The surface that this nanobody covers on its target, a Roadblock/LC7 domain-containing protein from Actinomadura, is mostly one face of a helix near the C-terminus, together with part of the N-terminal loop. Alanines, a threonine and a leucine lie along the helix among charged side chains. All structures and outcomes described here come from computation, and none from measurement.

Target sequence: MTEHDTVELIHLADDLGNGVVLRITGQDARSLEGTIEVASYFVSGSINTRVDREDLAAWEKVLDSLAQDDGGAAWREDQRATEIHLDLDDDRVHVAVVDRHSFLVTVELTIEVAEDWLEDHRERLTATRALLPE

Starting nanobody: EVQLVESGGGLVQAGGSLRLFCAASGFTVKDYLMAWLRQAPGKRREWVALIYKKGSTYYAKSVKDRFTISRDNAKNTVSLQMNSLKPEDTAIYFCAKVEDVGGAADASWGQGTQVTVSS

The two are predicted to dock like this:
Amino acid sequence: MTEHDTVELIHLADDLGNGVVLRITGQDARSLEGTIEVASYFVSGSINTRVDREDLAAWEKVLDSLAQDDGGAAWREDQRATEIHLDLDDDRVHVAVVDRHSFLVTVELTIEVAEDWLEDHRERLTATRALLPE
Amino acid sequence: EVQLVESGGGLVQAGGSLRLFCAASGFTVKDYLMAWLRQAPGKRREWVALIYKKGSTYYAKSVKDRFTISRDNAKNTVSLQMNSLKPEDTAIYFCAKVEDVGGAADASWGQGTQVTVSS
């Protein structure tokens, strides 16, 4: 485990206690190790995930799509990885965290987002790319 | 044109403190993700602390609660307050401007400043 486990690629959280956080916890030769953490007032959980360069490029496309107000976008849909689906409606994002392979569970939350949440997440993407091994 | 100059390193006893400074020129520090990295002899370079454009901060687990990154936008500087220093903190410390170039992170850093913590 490296000393880089404080970087978060995804940090969606509001004052109501709803949140989806992808936290980087480590790395190996080609990818980053992390967890996807889901929380609400009455439910919480986490699942391990791995993030490689192609996943980060795909996340960038999700951010680009939402910045163009294209409605919804899906990260890693139909792959062997936990998916995150986002649908932006004004200052709220509907988030679905989808596990099709291990536990067959989908968790859906609606999270209020700050006005600058997309720019914030682009900066998080840059920080995460800095941790990725060459 | 772009320059980062680190200073404030030195020799200190374990348990002591140092404050590192990074003077930036050729760009405005508030417009970029800024970082401190370190490299100990025989080891790979590792990140230590990040400060985001909007001012939020993140730290490597090994330095959390002991080190504080901060930014002075008026002086165009970034600093790293290092408290409760341990021999394991011995390294060359680099200040970095981090940006996304073509889908990959690119970091510009200075020549570094040596921190040596004696036991």

Numbering is sequential along each chain, with no antibody scheme. Each step edits the reference, the best design so far, which is initially the starting nanobody.

The first step makes V98→N in the binder's CDR3, where valine only grazes the target's T126 and A130. The variant underperforms badly in silico and is dropped. It cannot be placed on the target with confidence. So light a contact hardly explains the loss, but valine may support the base of CDR3 in a way that a polar amide cannot.

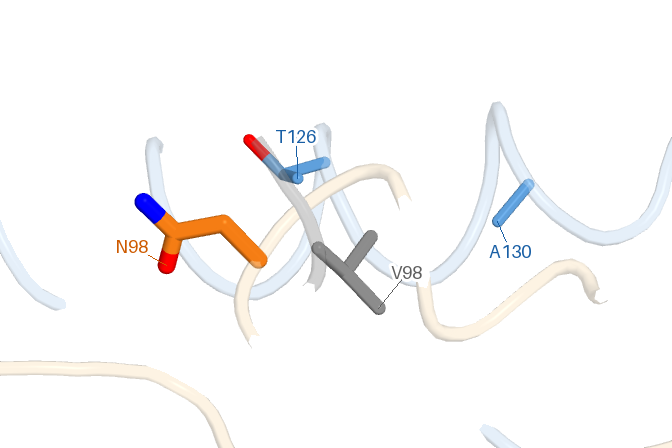
V98→N, with the old side chain in gray, the new one in orange and target residues T126 and A130 in blue. The close-ups each come from a single predicted structure, whose polar contacts are dashed; some don't hold up in repeat predictions, and the text doesn't count them.

In CDR2, Y58→N replaces a tyrosine that rests against T6 in the target's N-terminal loop. This edit is predicted to be beneficial and joins the reference. Asparagine hydrogen-bonds to the backbone of T6 and packs against neighbouring V7, so a shorter polar side chain probably fits this loop better than a bulky ring.

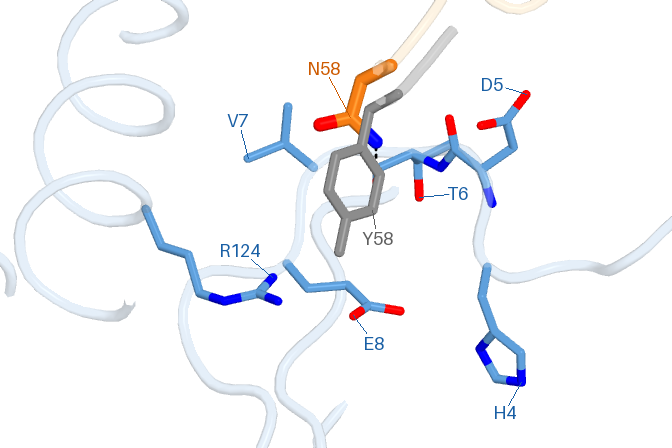
Y58→N beside target residues H4 to E8 and R124.

G103→D alters a CDR3 glycine whose backbone hydrogen-bonds to the target's R129. The variant comes out far behind in the prediction, so glycine stays. No reliable binding mode emerges. The loop may need a conformation that glycine adopts easily, or the new carboxylate may be repelled by the target's nearby E60.

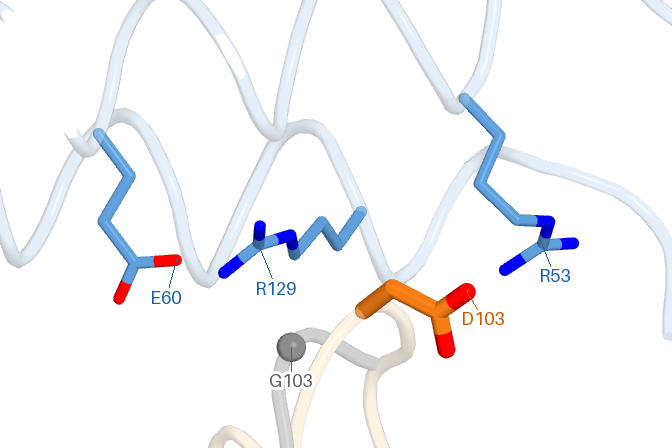
G103→D with target residues R53, E60 and R129.

The next step is Y52→K/V98→R. The CDR2 tyrosine lies against the target's E123 and A127, while the valine brushes T126 and A130. Together the edits are predicted to be strongly deleterious, and neither is kept. The nanobody's position becomes uncertain. Long cationic side chains may suit the small helix residues poorly, although the two effects cannot be separated.

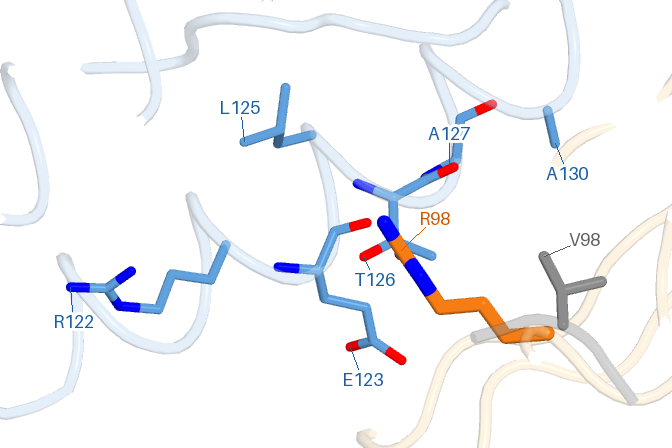
V98→R, with the variant laid onto the earlier design's pose, near target residues E123, T126, A127 and A130.

D100→E lengthens a CDR3 side chain that packs against the target's R129 and forms a salt bridge with it, while lying close to the target's acidic E60. The edit is predicted to be neutral, and the reference keeps aspartate. Glutamate retains both the salt bridge and the like-charge neighbour, which presumably leaves attraction and repulsion in much the same balance.

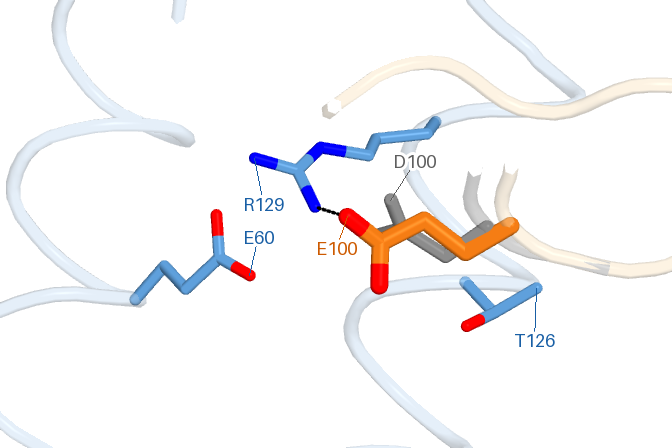
D100→E among target residues E60, T126 and R129.

Further along CDR3, A104→E replaces an alanine that scarcely reaches the target's R53 and R129. The variant outperforms the reference in silico and takes its place. Glutamate lies against R53 and forms a salt bridge with it. Its length and charge probably recruit an arginine that a methyl group could not engage.

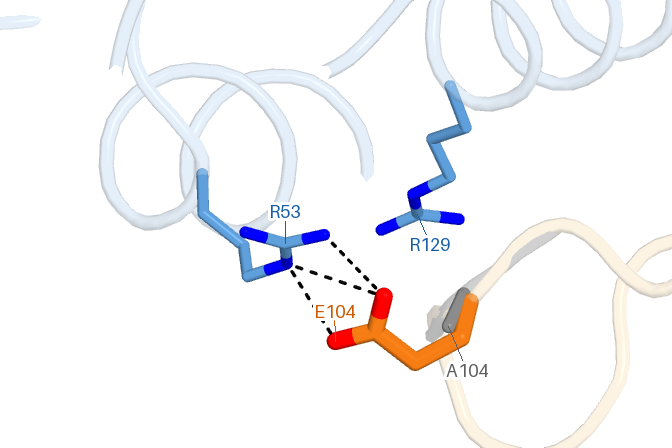
A104→E with target residues R53 and R129.

Y52→Q/E104→A removes the ring that covers the target's E123 and A127, along with the glutamate paired with R53. This combination falls far behind in the prediction and is set aside. It yields no dependable model of the complex. Earlier references did dock with alanine at 104, which points to position 52, where glutamine probably cannot replace a flat aromatic surface.

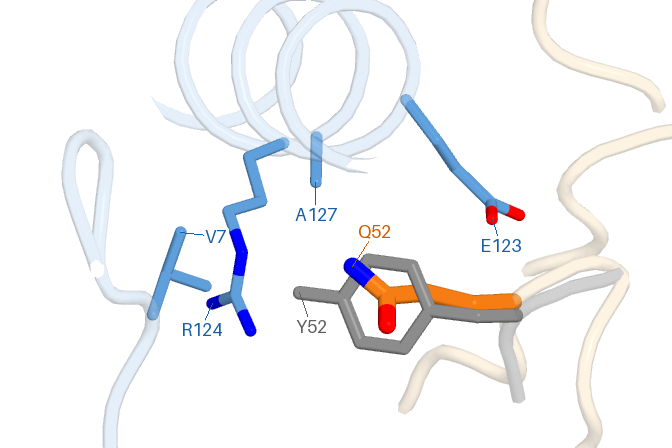
Y52→Q with target residues V7, E123, R124 and A127.

L33→P/E104→A pairs the same reversion with an edit in CDR1, where leucine sits against the target's T126 and A127. The variant underperforms by a wide margin in silico, leaving the reference unchanged. Its placement on the target is unresolved. Besides the loss of the partner for R53, proline may distort the backbone and give up leucine's nonpolar contact.

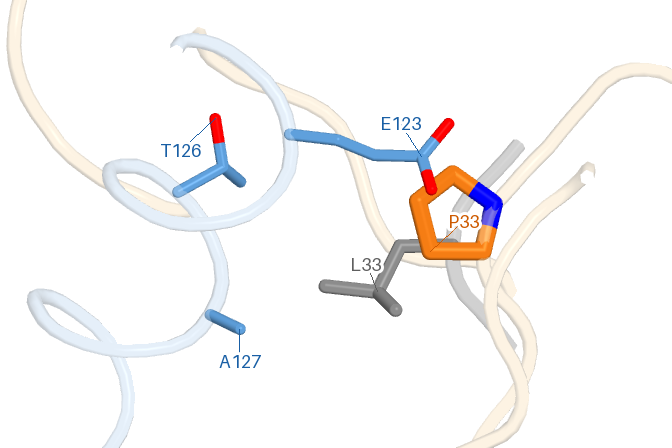
L33→P with target residues E123, T126 and A127.

L33→F/E104→A instead exchanges the leucine on the target's T126 and A127 for an aromatic residue, again removing the salt bridge to R53. The pair is predicted to be highly deleterious and is discarded. No convincing complex forms in the model. Phenylalanine is also hydrophobic, so the difficulty may be the size and shape of its rigid ring.

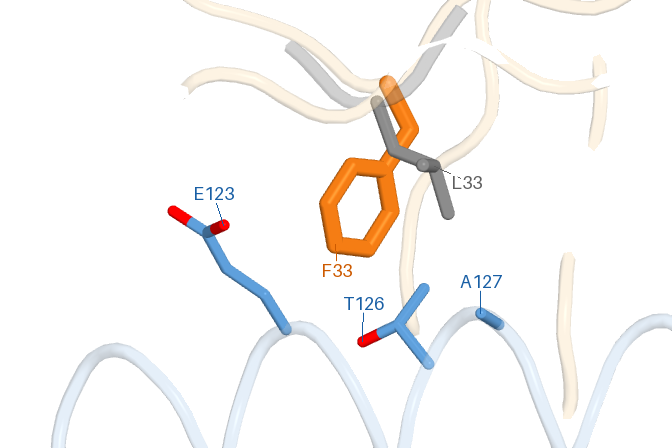
L33→F with target residues E123, T126 and A127.

K54→A shortens a CDR2 lysine that pairs with the target's D116 in the reference, having paired with D120 in the starting model. The variant comes out behind in the prediction, and lysine is retained. Alanine makes only glancing contact with D116 and E123, and the nanobody shifts. Binder residues W47 and L50 gain contact with the target's T6, but N58 loses its hydrogen bond there, L33 leaves T126 and Y52 leaves A127. The salt bridge thus appears to help position the whole binder.

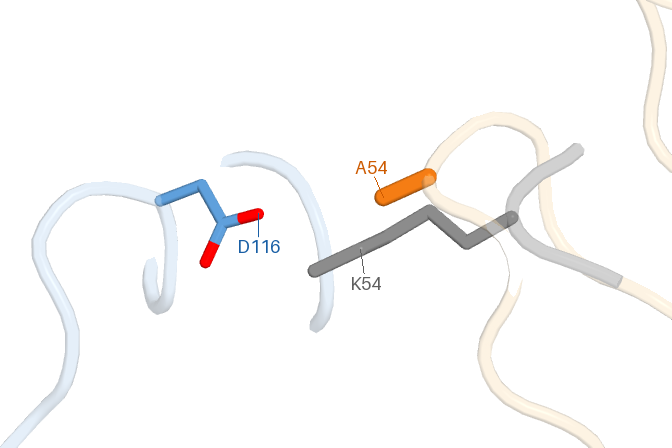
K54→A beside target residue D116.

Y32→H/A105→Y changes a CDR1 tyrosine that skims the target's E123 and a CDR3 alanine that nestles against R129 and A130. In silico the variant underperforms severely, so both edits are dropped. Histidine finds no consistent contact, while the new tyrosine touches the same residues as the alanine did. These contacts do not explain so large a loss, and neither edit can be singled out.

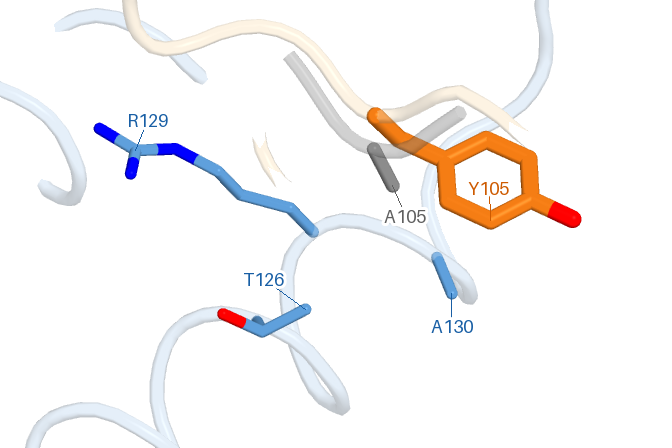
A105→Y with target residues T126, R129 and A130.

Y52→F removes only the hydroxyl from the binder's ring on target residues E123 and A127. The edit is predicted to be strongly deleterious, and tyrosine stays. Phenylalanine keeps both contacts, but the binder's W47 parts from the target's L131, and N58 loses its hydrogen bond and packing with T6. The hydroxyl may help seat the nanobody, although the local contacts do not show how.

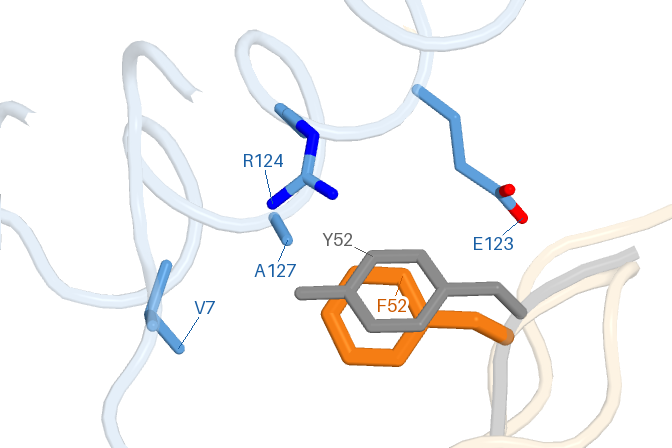
Y52→F with target residues V7, E123, R124 and A127.

L33→E puts a charge in place of the leucine that meets the target's T126 and A127. This variant comes out far behind in the prediction and is not kept. No trustworthy orientation is found. A carboxylate here would probably have to shed water without a compensating partner, and it would lie near the target's acidic E123.

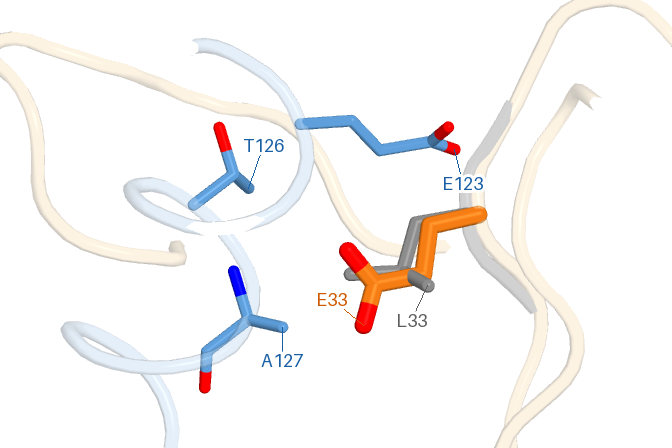
L33→E, with the variant laid onto the earlier design's pose, near target residues E123, T126 and A127.

N58→S/D100→T edits two loops. The asparagine hydrogen-bonds to the target's T6 backbone and packs against T6 and V7, while the aspartate touches T126 and pairs with R129, close to E60. The variant comes out ahead in the prediction and becomes the reference. Serine hardly touches T6 and V7, whereas threonine hydrogen-bonds to T126 and R129 and rests against the arginine. Holding R129 without repelling E60 is a plausible source of the gain, but this step cannot assign it to either edit.

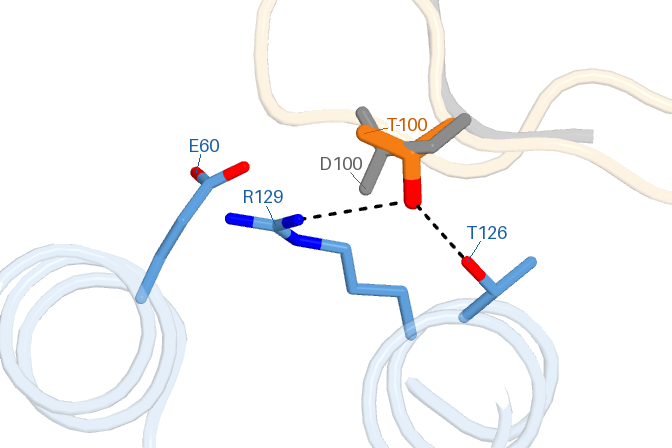
D100→T among target residues E60, T126 and R129.

T100→E replaces that threonine, with its hydrogen bonds to the target's T126 and R129, while the binder keeps S58. The variant underperforms in silico, so threonine remains. Glutamate restores the salt bridge to R129 but brings a negative charge back beside E60. Since glutamate and aspartate fared alike earlier, this supports the inference that a neutral hydrogen-bonding residue suits the site better than either acid.

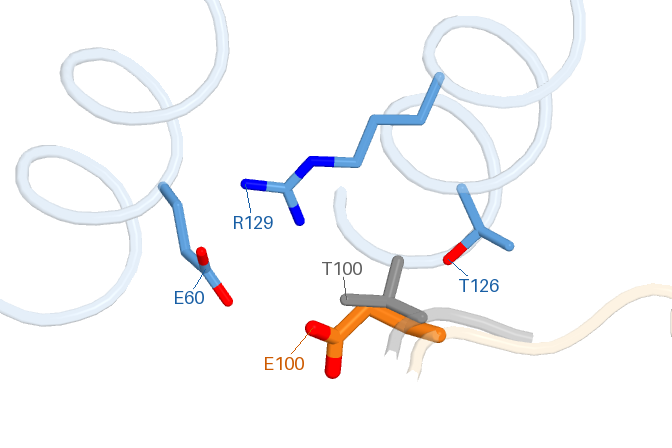
T100→E among target residues E60, T126 and R129.

The best design overall carries Y58→S/D100→T/A104→E. It comes out far ahead of the starting nanobody in the prediction, and its interface is modelled with moderate confidence.

Final nanobody: EVQLVESGGGLVQAGGSLRLFCAASGFTVKDYLMAWLRQAPGKRREWVALIYKKGSTSYAKSVKDRFTISRDNAKNTVSLQMNSLKPEDTAIYFCAKVETVGGEADASWGQGTQVTVSS

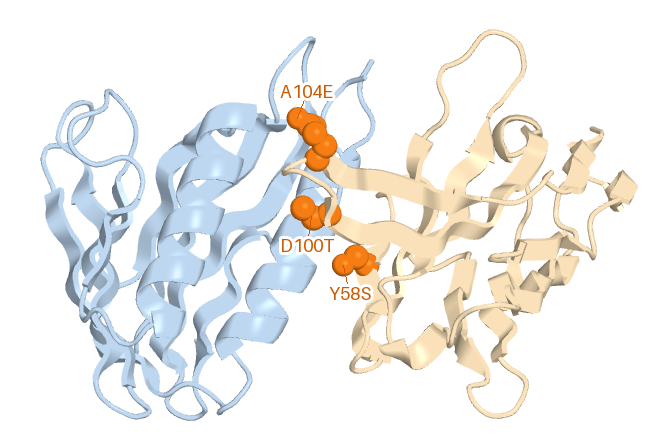
The whole final complex, with the target in pale blue, the binder in pale orange and the side chains that differ from the start as orange spheres.

Against this target, the predictions favor a binder that covers the helix at E123, T126 and A127 with leucine at 33 and tyrosine, hydroxyl included, at 52. Salt bridges flank this patch, from the binder's K54 to the target's D116 and from its E104 to the target's R53. The target's R129 is held by a neutral threonine at 100, the backbone of glycine at 103 and alanine at 105. The binder's W47 and K53 also make contact, though neither is varied here. At 58, the favored designs carry a small polar residue, and at 98 they keep valine.

The predictions disfavor proline, an aromatic ring or an acid at 33, each replacement tried at 52, a polar or charged residue at 98, and loss of the lysine at 54. Negative charge needs careful placement: it is predicted to help at 104, where it reaches the target's R53, but is better avoided at 100 and 103, near the target's E60.